# Recognition of a DUF4258 protein by a nanobody

A surface that mixes nonpolar and charged groups poses a chemical problem: a partner must cover the former without stripping water from the latter and leaving them unpaired. The target here, a DUF4258 domain-containing protein from Methylobacillus, presents such a site. Its strands expose valine, leucine, isoleucine and phenylalanine, bordered by basic helical residues and acidic loops.

Target sequence: MDYRLSDHALKRMVKRGVKEEWVREVLTNPDTTRNDEDDITLVHAVKAIADRGFKQLRVIYNETTEPVTVVTVFFE

The binder is a nanobody (VHH), with three variable loops, CDR1 to CDR3, on a framework.

Starting sequence: QVQLQESGGGLVQPGGSLRLSCAASGRIDDDSFMSWFRQAPGKEREFVAVAFRGGGSIFYADSVQGRFTVSRDDAKNTVYLQMNSLKPEDTAVYYCAISVFGPNDEPKTYWGQGTQVTVSA

Predicted structure:
Amino acid sequence: MDYRLSDHALKRMVKRGVKEEWVREVLTNPDTTRNDEDDITLVHAVKAIADRGFKQLRVIYNETTEPVTVVTVFFE
Amino acid sequence: QVQLQESGGGLVQPGGSLRLSCAASGRIDDDSFMSWFRQAPGKEREFVAVAFRGGGSIFYADSVQGRFTVSRDDAKNTVYLQMNSLKPEDTAVYYCAISVFGPNDEPKTYWGQGTQVTVSA
Repeated sequence: MDYRLSDHALKRMVKRGVKEEWVREVLTNPDTTRNDEDDITLVHAVKAIADRGFKQLRVIYNETTEPVTVVTVFFE
Repeated sequence: QVQLQESGGGLVQPGGSLRLSCAASGRIDDDSFMSWFRQAPGKEREFVAVAFRGGGSIFYADSVQGRFTVSRDDAKNTVYLQMNSLKPEDTAVYYCAISVFGPNDEPKTYWGQGTQVTVSA
């Protein structure tokens, strides 16, 4: 999946120590996905990250842009 | 809390133009992004355009690319949708939405009430 990172997502990755390889893993091979309940352009993709004790990384992206735009990331 | 008010809708002939405005009140952080959607009778709400802040990009649905332009006036917390070369297929209620990031960084989306655009001869 081709993707871009929004400025907000980049800031959150730095602040939270999220590696881009984890974001790529979540987008390529998520454990679960769902559409956002309110904004139909947004998708939530979640995957447990082994390097972080299997904490779940949530990646939220806008699926309507080309390439898709990651709007934020955070561990749950 | 954020409140949005759309304006500028109306009746126009095919080929005509309209400019929609979306004025936001309340606190808007710099990382928010704003979208335009539309909903025709009997159809689901569909994406029209999205504008990201902070050096982000503006993206359009294929059906409006080249005809619609998003612009913003950050001093007024207002976003505009310039709609040119309007077609009957553009007839819909147009909504603006703004997504802000809460303490947990999950997006919180606020919706306007909608403004009617009707394109007919």

Residues are numbered sequentially along each chain, not by an antibody convention. All structures and effects on binding are computed, and none is measured. Each trial makes replacements in the best design so far and is compared with it.

## Trial 1: G56Y and F59M

With G56Y and F59M in CDR2, the nanobody is expected to be a much weaker binder. Its Phe59 originally rests against target Arg4 and Thr65, while Gly56 has no steady partner. The variant cannot be placed reliably on the target, so either the lost ring at 59 or the new bulk at 56 could be responsible. The starting design stays.

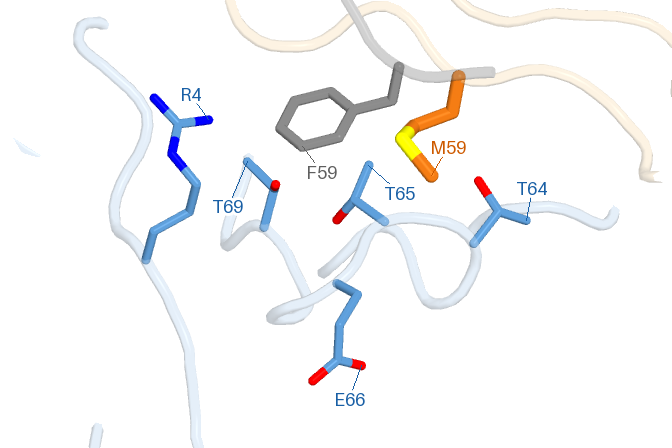
F59M near target Arg4, Thr65 and Glu66, with the old side chain gray, the new one orange and target residues blue. These views use one predicted model apiece and draw its polar contacts as dashes; the text goes by what most predictions agree on, which may be fewer bonds.

## Trial 2: D105G

The CDR3 replacement D105G is predicted to improve binding. Binder Asp105 looks well matched, forming salt bridges with target Arg12 and Arg16 and hydrogen bonds with His8 and Thr72. Glycine offers only a backbone hydrogen bond to Thr72, and binder Pro107 loses contact with target Leu42. However, the backbones of binder Pro103 and Asn104 now bond to target Arg16 and Arg12, respectively.

Glycine may let the loop present its main chain to the arginines while avoiding the cost of dehydrating a carboxylate. D105G is carried forward.

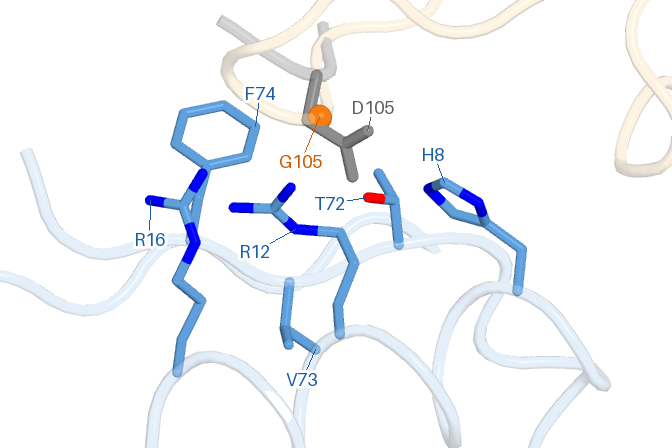
D105G with target His8, Arg12, Arg16 and Thr72.

## Trial 3: F52Y

F52Y, in CDR2, leaves predicted affinity about the same. Both rings lie against Thr69 and Val71 on a target strand, and the new hydroxyl bonds to target Asn62. Meanwhile, binder Phe33 loses contact with target Leu42, which may offset the gain. The replacement is not adopted here.

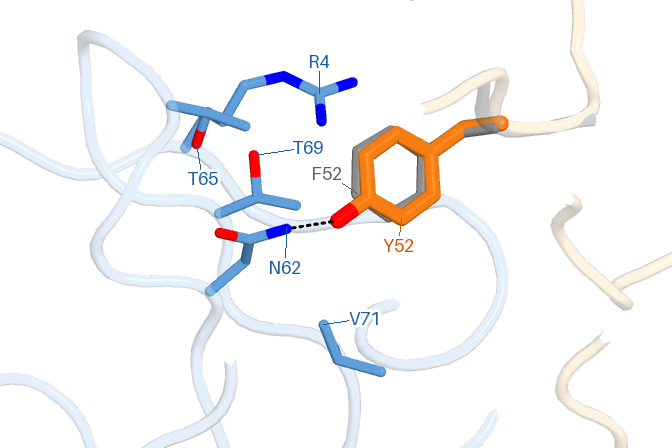
F52Y beside target Asn62, Thr69 and Val71.

## Trial 4: F101I and G105P

Together, F101I and G105P in CDR3 are computed to be strongly unfavorable. Binder Phe101 covers target His8, Val71 and Thr72, which isoleucine only grazes. Pro105 reaches target Phe74 but lacks glycine's backbone bond to Thr72, and binder Pro103 loses its bond to target Arg16. Reduced aromatic surface and a stiffer loop are both plausible causes. Neither replacement is kept.

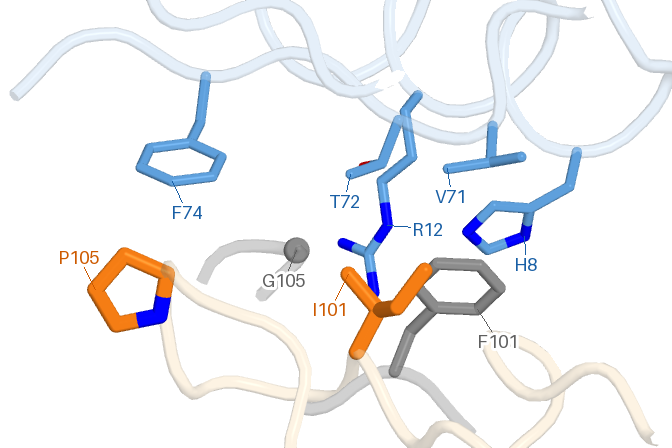
F101I and G105P among target His8, Val71, Thr72 and Phe74.

## Trial 5: F52V, S99Y and G105L

Predicted affinity is far lower with F52V in CDR2 and S99Y and G105L in CDR3. Valine removes the ring that covers target Thr69 and Val71. The other replacements add bulk where Ser99 skims target Asp39 and Gly105 bonds to target Thr72. No dependable bound structure emerges to distinguish these effects, and the set is discarded.

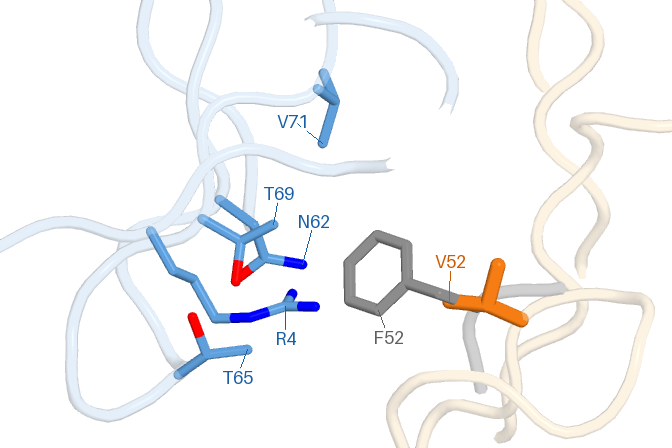
F52V near target Asn62, Thr69 and Val71, with the variant laid onto the earlier design's pose.

## Trial 6: F33Y and F52Y

Pairing F33Y in CDR1 with F52Y is expected to help. Binder Tyr52 again bonds to target Asn62 while covering Thr69 and Val71. At binder position 33, phenylalanine touches target Leu42 and Val71, whereas tyrosine retains only Val71.

Because F52Y alone is neutral, the gain appears to need Tyr33, by itself or in concert with Tyr52, although its contacts do not show why. Both tyrosines join the best design so far.

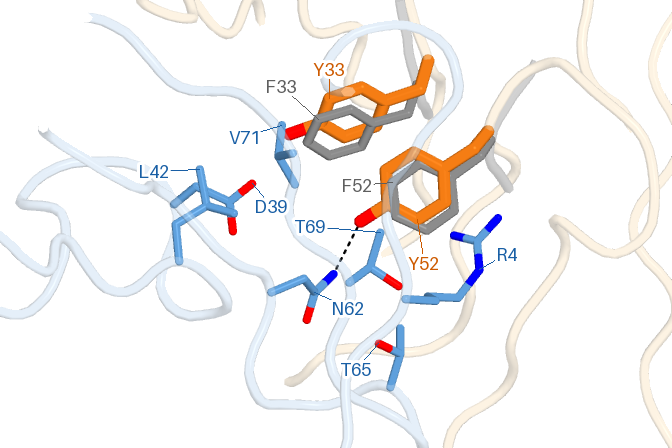
F33Y and F52Y with target Leu42, Asn62, Thr69 and Val71.

## Trial 7: G55D, N104D and E106R

The variant with G55D in CDR2 and N104D and E106R in CDR3 is expected to be a stronger binder. Asp55 forms a salt bridge with target Arg4, where glycine has no lasting contact. Arg106 preserves glutamate's contact with target Phe74 and pairs with Glu76, despite approaching the like charge of target Arg58. Asp104 gives up the backbone bond to target Arg12, but binder Pro103 supplies one.

The new charge pairs are a plausible source of the gain, though neither is tested alone. All three replacements are retained.

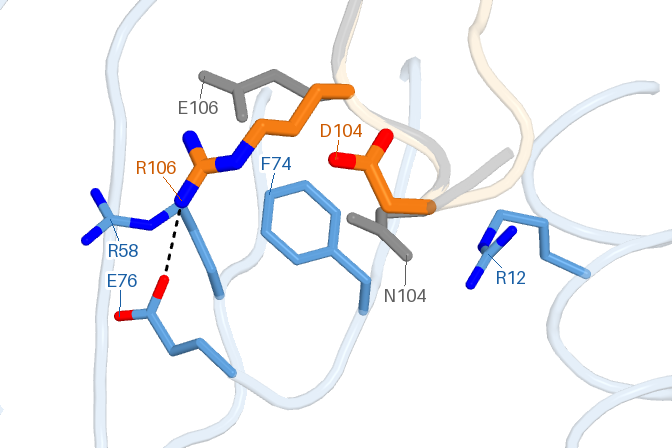
E106R and N104D with target Arg12, Arg58, Phe74 and Glu76.

## Trial 8: D55G, G105D and R106E

Restoring the starting residues through D55G, G105D and R106E is predicted to impair binding severely. The salt bridges to target Arg4 and Glu76 disappear, Glu106 sits near the like charge of target Asp36, and binder Pro103 loses its bond to target Arg12.

Binder Asp105 recovers its bridges to target Arg12 and Arg16, and binder Asp31 gains one to target Lys11. These do not compensate, suggesting that the value of a salt bridge depends on its setting. The reversions are dropped.

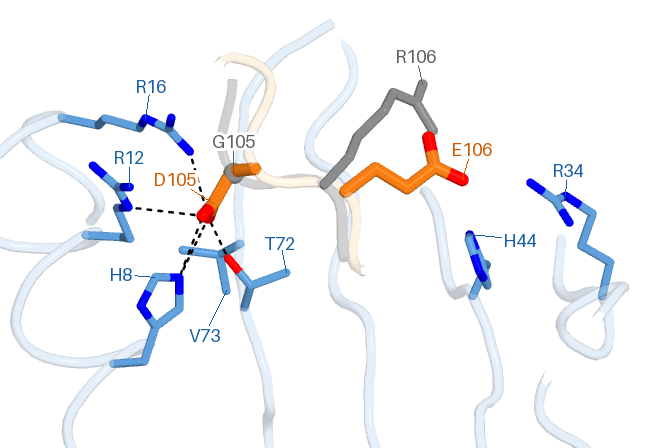
G105D and R106E near target His8, Arg12, Arg16 and His44.

## Trial 9: D31S and Y33F

In CDR1, D31S with Y33F is expected to hurt. Binder Asp31 lies against target His8 and hydrogen-bonds to it; serine stays alongside but bonds to the backbone. Phe33 spreads from target Val71 onto Asn62 and Thr69, while binder Tyr52 leaves all three for the backbone of target Asp7.

This displacement may outweigh the new contacts of binder Phe59 with target Glu66 and binder Ser99 with target Asp39. Asp31 and Tyr33 remain in the design.

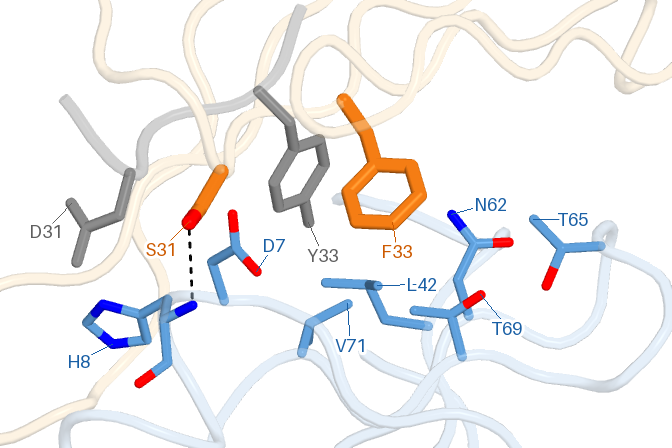
Y33F and D31S with target Asp7, His8, Asn62 and Val71.

## Trial 10: S57T, F59N and S99R

S57T and F59N in CDR2, combined with S99R in CDR3, give much lower predicted affinity. Before the change, Ser57 hydrogen-bonds to target Arg4, Phe59 leans on that arginine and Thr65, and Ser99 lies at the fringe of target Asp39. The variant's placement is too uncertain to show which change matters, and none is kept.

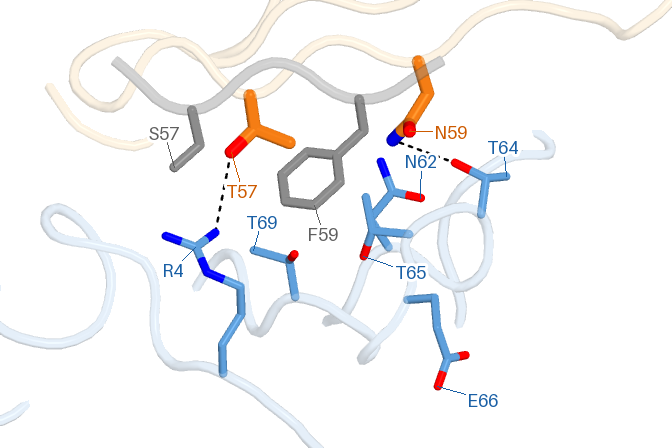
F59N and S57T beside target Arg4, Thr65 and Glu66.

## Trial 11: Y52N, D104N and R106I

The combination of Y52N, D104N and R106I is computed to be highly unfavorable. It removes the CDR2 ring over target Thr69 and Val71 and the CDR3 charge that pairs with target Glu76, whereas Asp104 has little contact to lose. The first two losses are likely contributors, but no reliable complex is available to confirm this. The best design so far stands.

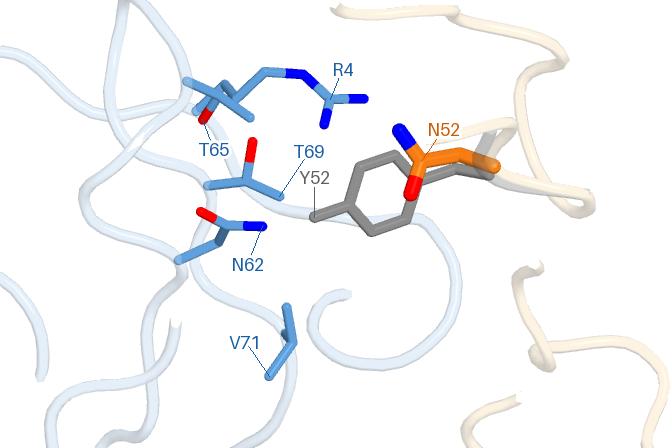
Y52N near target Asn62, Thr69 and Val71, with the variant superimposed on the earlier design's pose.

## Trial 12: D104N

On its own, D104N makes no appreciable difference to predicted affinity. Either residue at this CDR3 position only brushes target Arg12 and Phe74. Its charge therefore seems unimportant, which points to the accompanying replacements in trials 7 and 11. Asp104 stays.

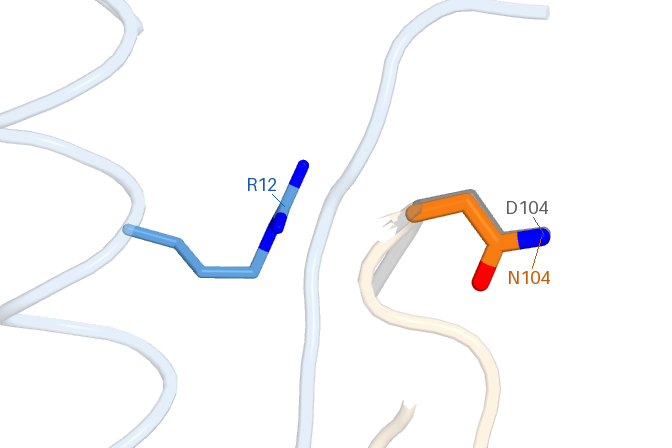
D104N next to target Arg12.

## Trial 13: D31R and F59L

With D31R in CDR1 and F59L in CDR2, a far weaker binder is expected. Arginine reverses the charge beside target His8, on a helix that is already basic, and leucine removes the flat face resting on target Arg4 and Thr65. Either could be costly, but the new contacts cannot be established. Both are set aside.

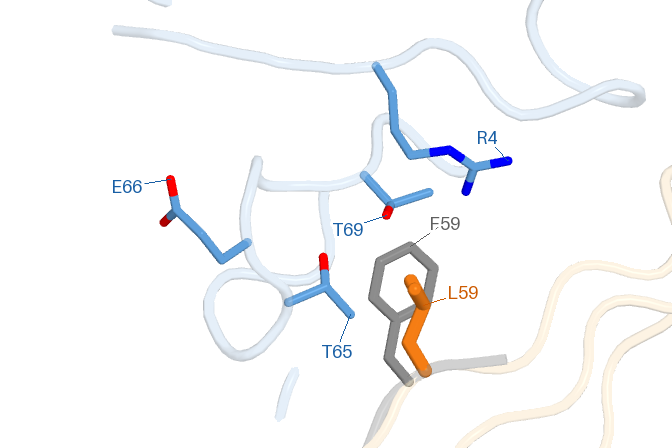
F59L with target Arg4, Thr65, Glu66 and Thr69.

## Trial 14: Y33F

Y33F alone lowers predicted affinity. As in trial 9, binder Phe33 extends beyond target Val71 to Asn62 and Thr69, and binder Tyr52 loses its hold on those two residues. Binder Asp31 also shifts its hydrogen bond to the backbone of target His8.

The Tyr33 hydroxyl may thus act indirectly, keeping its ring out of the space that Tyr52 uses. Tyrosine is retained.

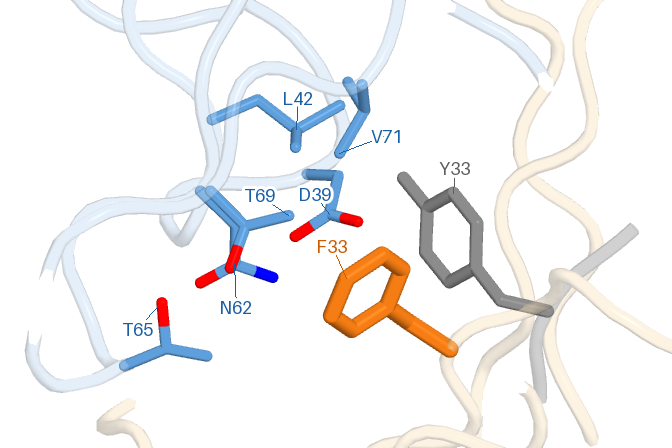
Y33F among target Leu42, Asn62, Thr69 and Val71.

## Trial 15: F59D

The single CDR2 replacement F59D is predicted to impair binding. Aspartate still touches target Thr65 and adds a hydrogen bond to the backbone of Glu66, but contact with target Arg4 is lost despite the complementary charge. A broad ring seems to suit this spot better, consistent with the trials that include methionine, asparagine or leucine here. Phe59 remains.

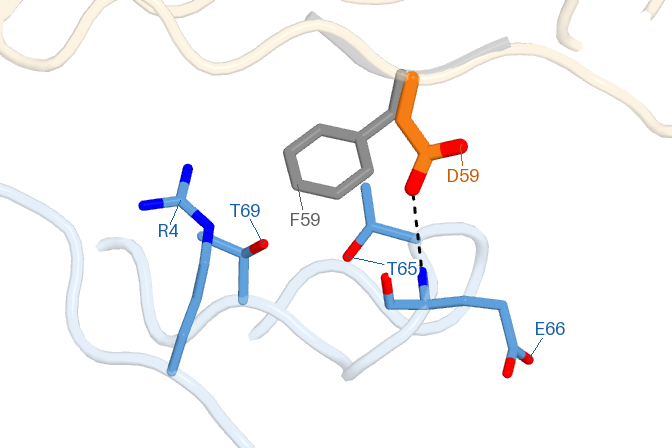
F59D beside target Arg4, Thr65 and Glu66.

## Trial 16: Y33F, G54F and G105A

Changing all three loops with Y33F, G54F and G105A is computed to be unfavorable. Phe33 touches target Leu42 as well as Val71, and Phe54 covers target Ser6 and Asp7, where glycine makes scant contact. Ala105 keeps the backbone bond to target Thr72 and meets Arg12 and Phe74.

However, binder Pro103 loses its bonds to target Arg12 and Arg16. Binder Asp31 trades its bond to target His8 for a bridge to Lys11 and proximity to the like-charged Asp7. These losses may outweigh the added surface, but Y33F is already unfavorable alone, so the other replacements cannot be judged separately. None is adopted.

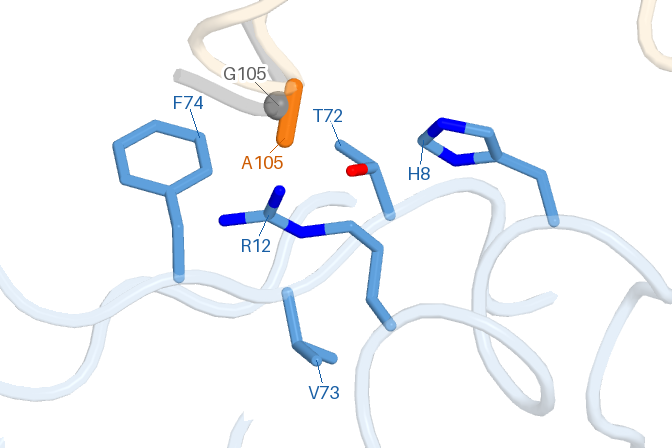
G105A with target His8, Arg12, Thr72 and Phe74.

## The resulting design

The best design overall comes from trial 7 and carries F33Y, F52Y, G55D, N104D, D105G and E106R. It is expected to be a much stronger binder than the starting nanobody, and its interface is modelled with confidence.

Final sequence: QVQLQESGGGLVQPGGSLRLSCAASGRIDDDSYMSWFRQAPGKEREFVAVAYRGDGSIFYADSVQGRFTVSRDDAKNTVYLQMNSLKPEDTAVYYCAISVFGPDGRPKTYWGQGTQVTVSA

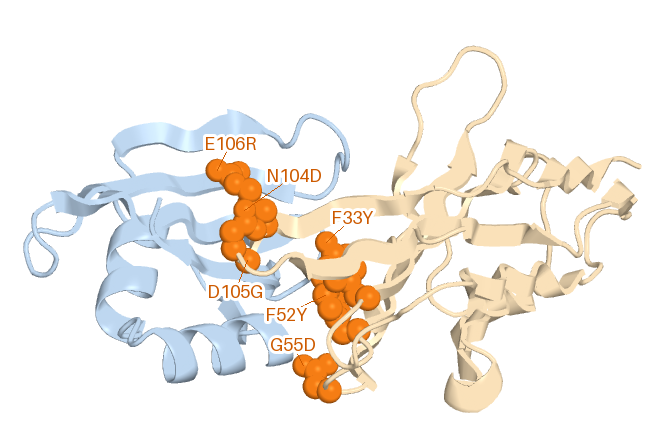
The whole final complex, with the target pale blue, the binder pale orange and side chains that differ from the start as orange spheres.

## What this target wants from a binder

The predictions favor aromatic side chains over the target's strands: binder Tyr33 and Tyr52 together around target Val71, with Tyr52 bonded to target Asn62, and binder Phe59 against target Arg4 and Thr65. Binder Phe101 covers target His8, Val71 and Thr72. Framework Phe37, Phe47 and Trp111 meet the target's loops, although no trial tests them.

Around these rings, the favored design pairs binder Asp55 with target Arg4 and binder Arg106 with target Glu76, and keeps hydrogen bonds between binder Asp31 and target His8 and between binder Ser57 and target Arg4. Target Arg12 and Arg16 appear better served by the CDR3 backbone, with glycine at binder position 105, than by an aspartate there. Position 104 accepts aspartate or asparagine.

The predictions argue against removing the Tyr33 hydroxyl or the Phe59 ring. With less certainty, because the replacements come in groups, they also disfavor losing the rings at binder positions 52 and 101, enlarging Ser99, or adding bulk at 105.